A patch of helices and loops on a CdiI immunity protein domain-containing protein from Erwiniaceae is the surface our nanobody covers. It offers phenylalanines and valines, interspersed with serines and acidic side chains. Every structure and binding verdict here comes from computation rather than experiment.

The target: MNRLQKWRICRKYSSLGSMIRVFFSPQDCDSFGETIEVITQSYQEVFPGKEAQQALKTQIKEMLETTDDVDLSKRMSLITEEEFNPVKWGETWRSFLLRVLAVLE

The starting binder: EVQLVESGGGLVQPGGSLTLSCAASGSDLPPPLMAWYRQAPGKKRELVAGITSGGRIIYADSVKGRFTISRDNAKNSVYLQMNSLRAEDTAVYYCAVYESPYGLKGHWGQGTLVTVSS

Structure prediction before any mutation:
Amino acid sequence: MNRLQKWRICRKYSSLGSMIRVFFSPQDCDSFGETIEVITQSYQEVFPGKEAQQALKTQIKEMLETTDDVDLSKRMSLITEEEFNPVKWGETWRSFLLRVLAVLE
Amino acid sequence: EVQLVESGGGLVQPGGSLTLSCAASGSDLPPPLMAWYRQAPGKKRELVAGITSGGRIIYADSVKGRFTISRDNAKNSVYLQMNSLRAEDTAVYYCAVYESPYGLKGHWGQGTLVTVSS
């Protein structure tokens, strides 16, 4: 990806990237919960507004439109600044995103 | 019981700067998350910036590059440096702290008014 493409992806998915970097960071995630579901519920407590959660839901759904799992992984690594790896949770990026989305719906 | 004391609000010209401070008392441990929210007249309260005890930071898009959040875990205090202020930044700013690993419980200050006007 060139620099312009990276910038556009980071702007388009800024809520999703921030949510993962803050709530799922290896250093802090234990403070927010023990499971993907509980950590996502902690996000909802911090962002109780319907607009913020809808923006996050929209960004997850749009990211899941990425059909190639290698491209999905590259996009997610970019927006999370390579600070999160779902494999350590026993997940792929796709299965991780589906679990987060299920809590938000 | 956690008590929050906010300070630093006031009237400032566009392009000016302010520093908001908030001290949390009544807890022996650094809160997992400290944050600033704001509410302008007729608008919903929105997150401005948050910082975890581990130093992870989130900003609202509208303030990125202009605002800087920091915290002092020894004092259980959080700060918001606001630069390049605009009229749309006019709002009541609220400090919030979040506690408990078993269900995040938010505690809120009374708010401090920031007015950006020429």

Numbering runs sequentially along each chain, not by an antibody scheme. Each step makes one substitution in the parent, the best binder so far.

Binder S53, in CDR2, only grazes target D28. Is the S53L variant predicted to be a poorer binder than the start? No, a better one, and it becomes the parent. Leucine also just grazes D28, while binder L47 gains contact with target V46. The local contacts do not explain the improvement.

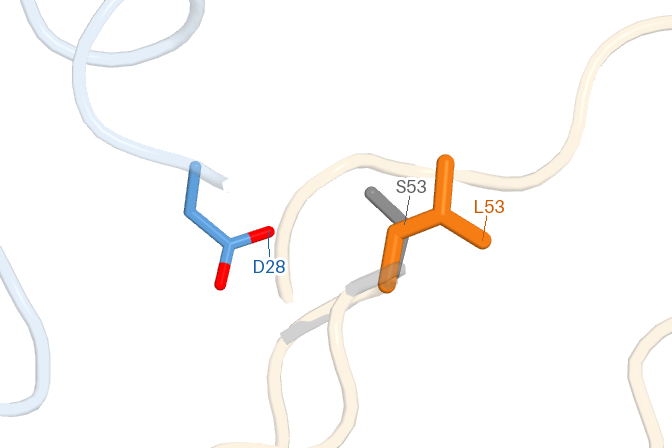
S53L beside target D28, with the old side chain gray, the new one orange and target residues blue. Only one of the repeated predictions is pictured each time, with dashes for its possible hydrogen bonds; the text counts only contacts that most of the models share.

Binder L104, in CDR3, rests against target F32 and S42. Does L104N cost us anything in predicted binding? Yes, binding weakens. Asparagine makes no lasting contact, although other CDR3 residues now reach target F32, V38 and E45. These apparently cannot replace leucine's nonpolar packing.

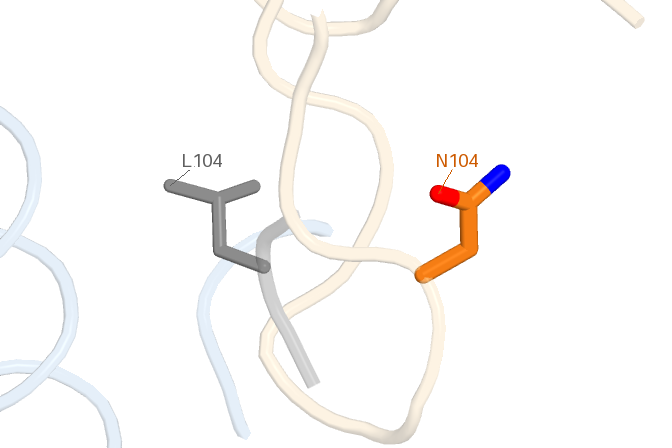
L104N, with the old binder laid onto the new pose.

Binder Y98, also in CDR3, lies against target V46. Does Y98M raise, lower or preserve modelled binding? It lowers it sharply. Methionine meets target F32 instead, suggesting that a ring against V46 serves better than a flexible chain.

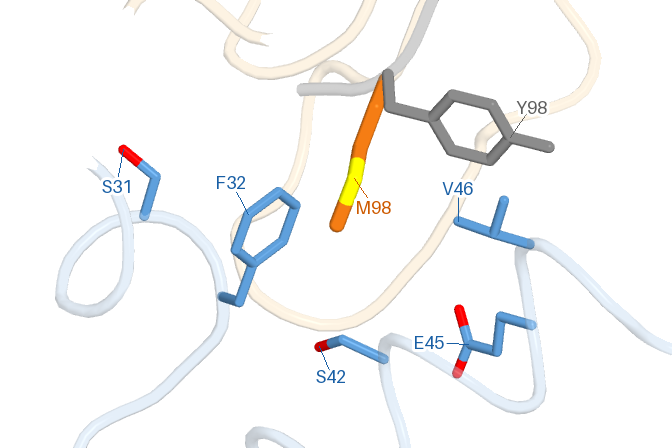
Y98M with target S31, F32, S42, E45 and V46.

Binder R56, in CDR2, touches target V22, hydrogen-bonds to Q27 and forms a salt bridge with E83. How should R56L rank against the parent in predicted binding? Far below it. Leucine keeps the V22 contact but neither polar interaction, the likely source of the loss.

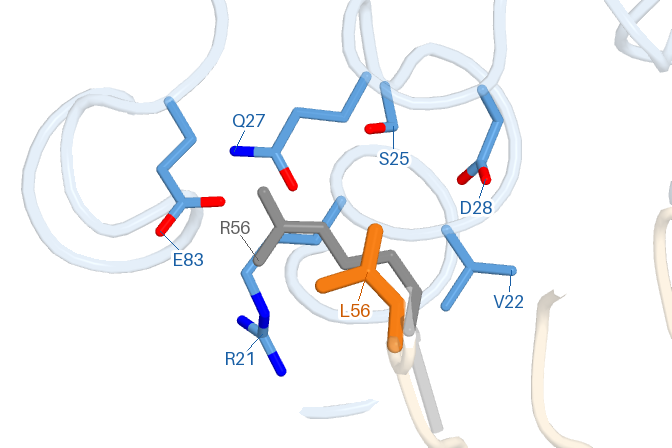
R56L amid target residues including V22, Q27 and E83.

The parent therefore keeps R56 and its contacts with target V22, Q27 and E83. Is R56G expected to be a poorer binder? Yes, poorer. Glycine only brushes target V22 and D28, and binder L47 leaves target V46. Again, the missing charge pair probably matters.

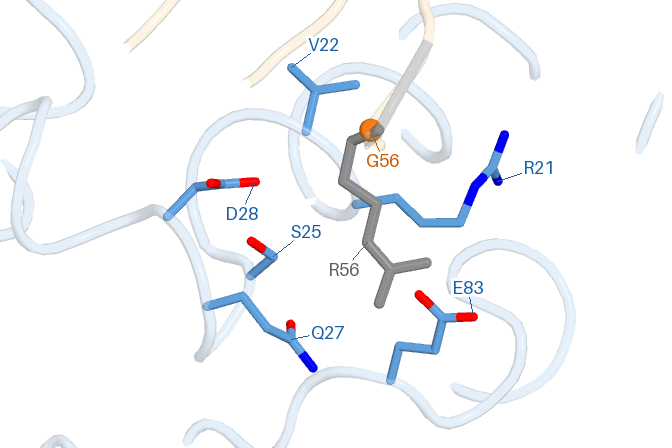
R56G near target V22, Q27, D28 and E83.

Binder Y102, in CDR3, has no settled contact with the target. Does Y102G cost any computed binding? No, it gains binding, and joins S53L in the parent. Glycine skims target V38, while in CDR1, binder P32 gains target F32 and binder L33 gains target F23. Perhaps a smaller, more flexible residue lets the neighboring loop settle closer.

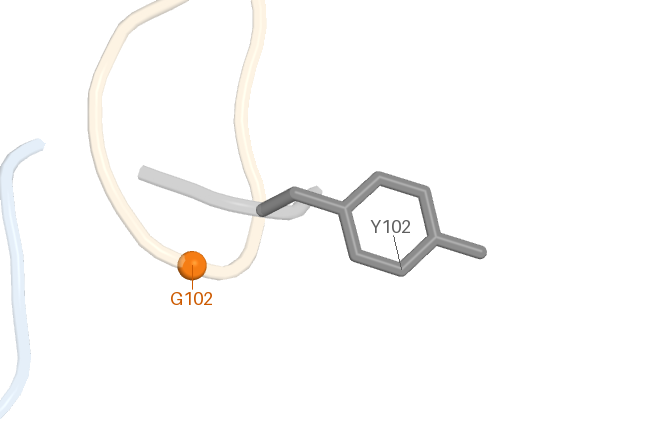
Y102G, with the old binder superimposed on the new pose.

In this parent, R56 touches target V22 and pairs with E83. Will R56G now raise, lower or preserve predicted binding? It lowers it greatly. Glycine scarcely reaches target V22 and D28, both new CDR1 contacts vanish, and binder Y98 loses contact with target E45. The salt bridge may help seat the wider interface.

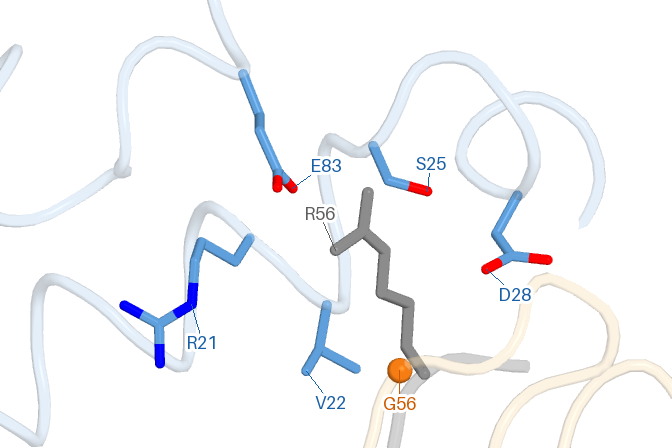
R56G with target R21, V22, S25, D28 and E83.

Binder L104 sits against target F32 and S42, and its backbone now hydrogen-bonds to S42. Where should L104H rank in modelled binding? Far below the parent. Histidine lies against target E45 instead. Binder Y98 picks up F32 and S42, but the new CDR1 contacts go and binder I58 leaves target V22, suggesting that the polar ring disturbs the fit.

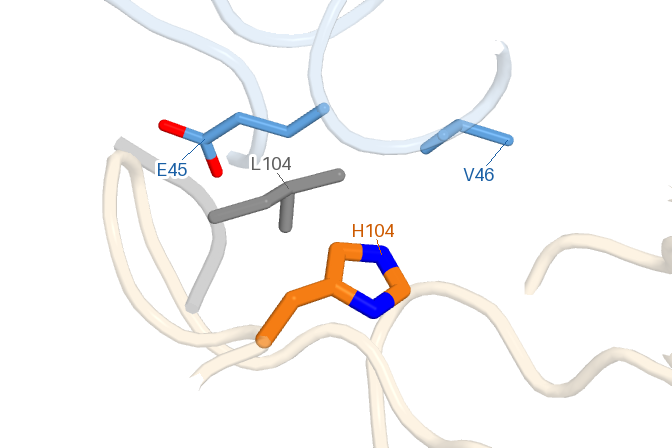
L104H near target E45 and V46, with the old binder laid onto the new pose.

Binder I58, in CDR2, nestles against target V22 and F47. Is I58N predicted to bind more poorly? Yes, much more poorly. Asparagine keeps F47 and hydrogen-bonds to target S18, but loses V22. Some CDR1 packing and the backbone bond from binder L104 also go. A polar bond seems a poor exchange for hydrophobic cover here.

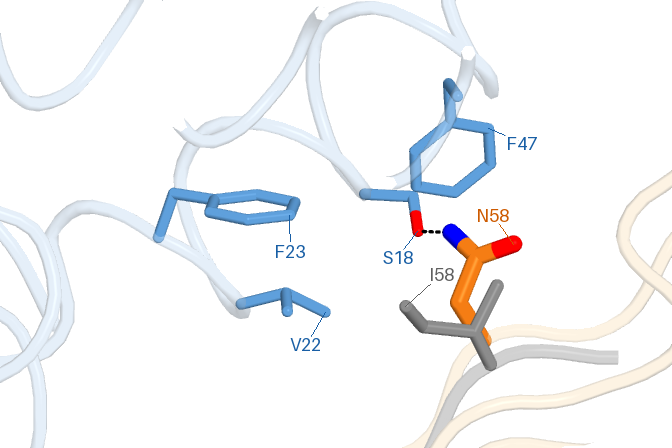
I58N with target S18, V22, F23 and F47.

Return to binder R56, touching target V22 and paired with E83. Does R56K cost any expected binding? No, binding holds about level, and the parent keeps arginine. Lysine preserves both contacts and also touches target S25, supporting the idea that this position needs a positive charge on a long chain.

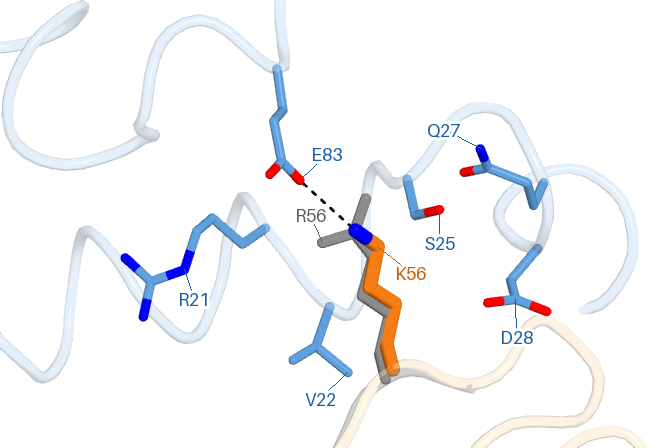
R56K amid target residues including V22, S25 and E83.

Binder P101, in CDR3, makes no persistent target contact. Does P101R raise, lower or preserve computed binding? It raises it, and the substitution is carried forward. Arginine finds no steady partner either, but binder S100 now meets target S31. Releasing proline's backbone constraint, or adding positive charge near an acidic surface, might help; the contacts do not settle the cause.

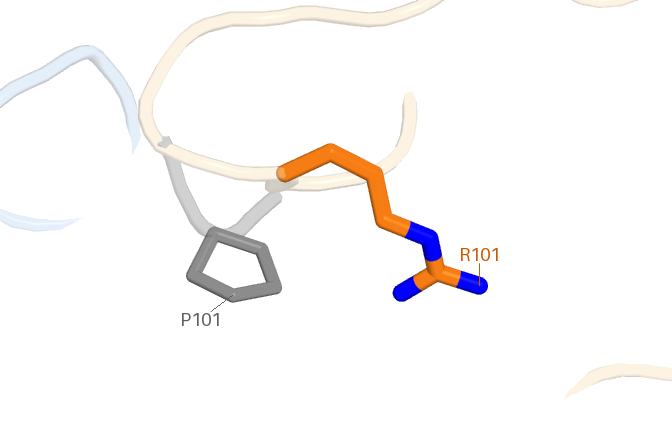
P101R, with no target residue near enough to draw.

Binder T52, in CDR2, hydrogen-bonds to target D28 and fits against D28 and F32. How should T52H rank in predicted binding? Far below the parent. The variant cannot be placed reliably on the target, so we have no contacts to interpret. The ring may simply be too large.

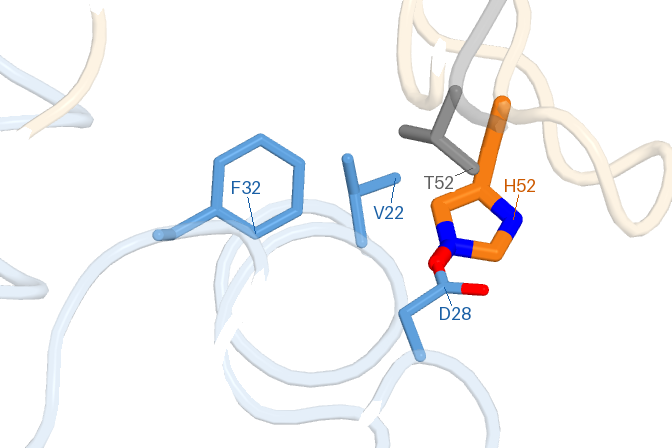
T52H with target V22, D28 and F32.

Binder L104 still lies against target F32 and S42. Is L104R modelled as a poorer binder? Yes, by a wide margin. Arginine touches target E45 instead, and binder P32, L33 and I58 each lose packing. A new salt bridge from binder R101 to target E34 apparently cannot compensate.

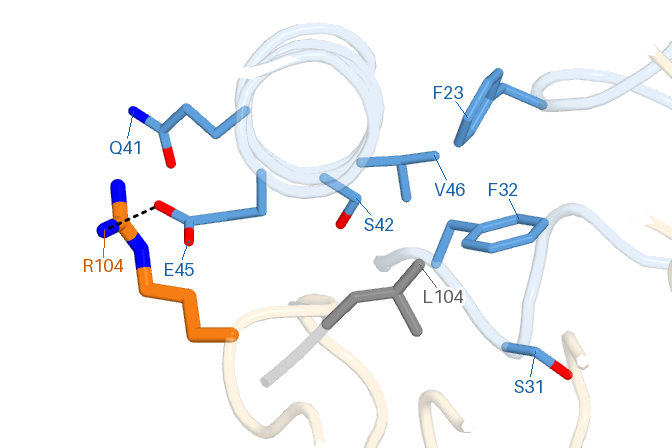
L104R amid target residues including F32, S42 and E45.

Suppose a larger hydrophobe replaces that leucine against target F32 and S42. Does L104W cost us predicted binding? Yes, a great deal. Tryptophan touches both, adds target E45 and V46, and hydrogen-bonds to the S42 backbone. Yet binder P32 and T52 lose target F32, and binder L33 loses target F23. Its bulk probably wins contacts at its neighbors' expense.

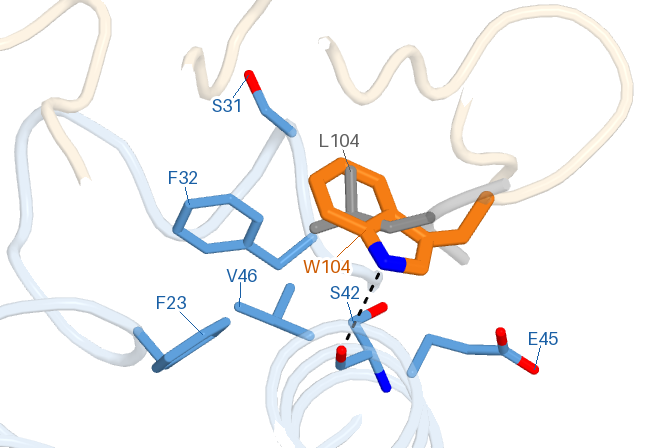
L104W with target F23, S31, F32, S42, E45 and V46.

Threonine would put a smaller side chain where binder L104 meets target F32 and S42. Does L104T raise, lower or preserve expected binding? It lowers it steeply. Threonine touches and hydrogen-bonds to S42 but misses F32. Binder L33 shifts from target F23 to F32, and binder P32 and I58 lose packing. Threonine seems too short and polar for the site.

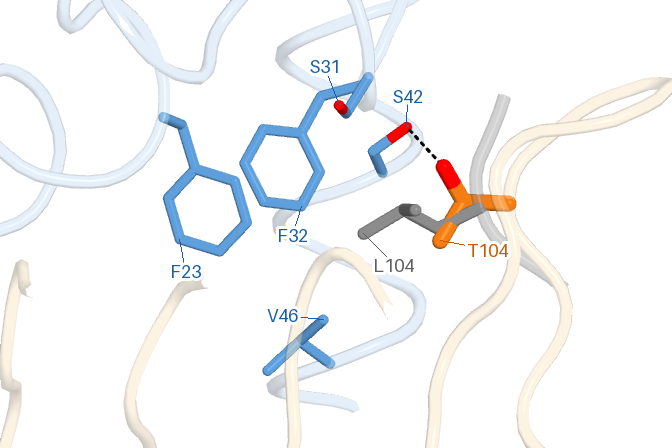
L104T with target F23, S31, F32, S42 and V46.

Binder Y98 leans on target E45 and V46 in this parent. Where should Y98F rank in computed binding? About level, so tyrosine stays. Phenylalanine keeps both contacts, which suggests that the hydroxyl contributes little.

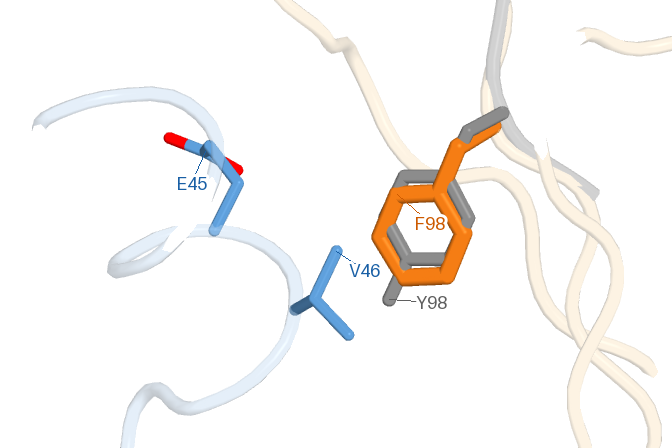
Y98F beside target E45 and V46.

Now enlarge that same binder ring against target E45 and V46. Is Y98W predicted to be a poorer binder? Yes, it is. Tryptophan retains both contacts, but CDR1 packing rearranges and binder L104 loses its backbone bond to target S42. A single ring probably fits the space better.

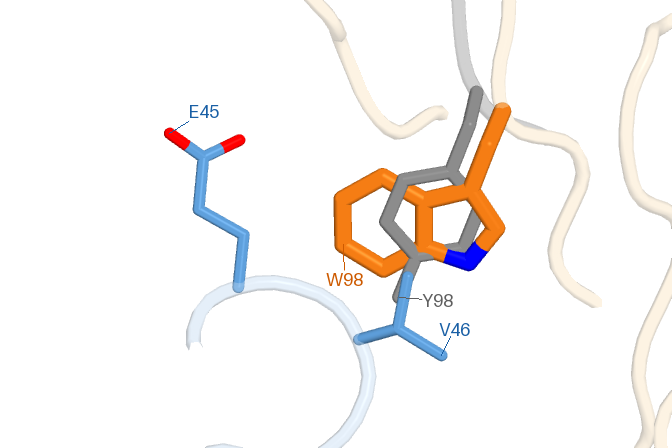
Y98W beside target E45 and V46.

Binder T52 touches target D28 and F32 and hydrogen-bonds to D28. Does T52V, nearly identical in shape, cost any modelled binding? Yes, the loss is large. Valine keeps the packing but lacks the hydrogen bond, pointing to threonine's hydroxyl as the important feature.

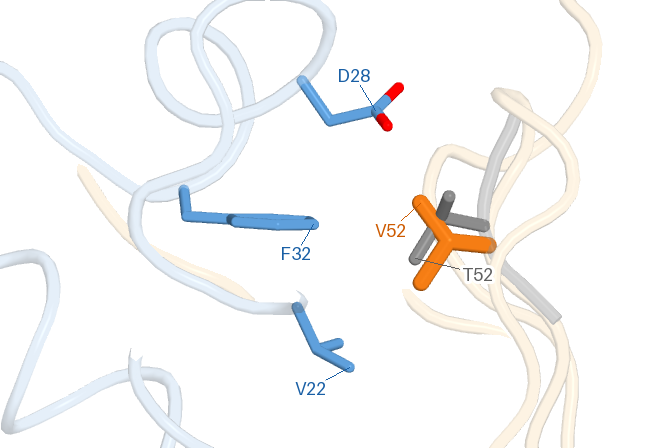
T52V with target V22, D28 and F32.

The best design overall carries S53L, Y102G and P101R, and is predicted to bind far better than the start, with a confidently modelled interface.

Its sequence: EVQLVESGGGLVQPGGSLTLSCAASGSDLPPPLMAWYRQAPGKKRELVAGITLGGRIIYADSVKGRFTISRDNAKNSVYLQMNSLRAEDTAVYYCAVYESRGGLKGHWGQGTLVTVSS

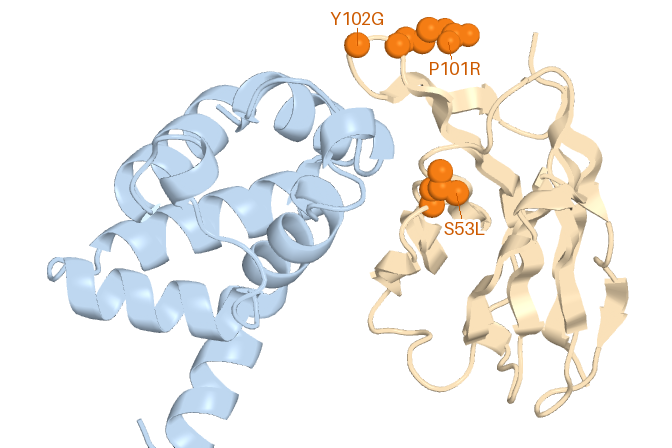
The whole complex, target pale blue and binder pale orange, with S53L, Y102G and P101R as orange spheres.

What, then, does this target want? The predictions favor polar partners for two of its acids: a small hydroxyl-bearing residue at binder position 52 for target D28, and arginine or lysine at 56 for target E83. Over its nonpolar surface they favor closely fitted side chains: isoleucine at binder 58 against target V22 and F47, tyrosine or phenylalanine at 98 against target V46, and leucine at 104 against target F32 and S42. Binder P32 and L33 add packing on target F32 and F23.

The predictions argue against removing either polar partner, putting polar residues at 58 or 104, or forcing tryptophan into 98 or 104. They favor keeping that core and tuning the binder's margins, where L53, G102 and R101 each improve computed binding while hardly touching the target.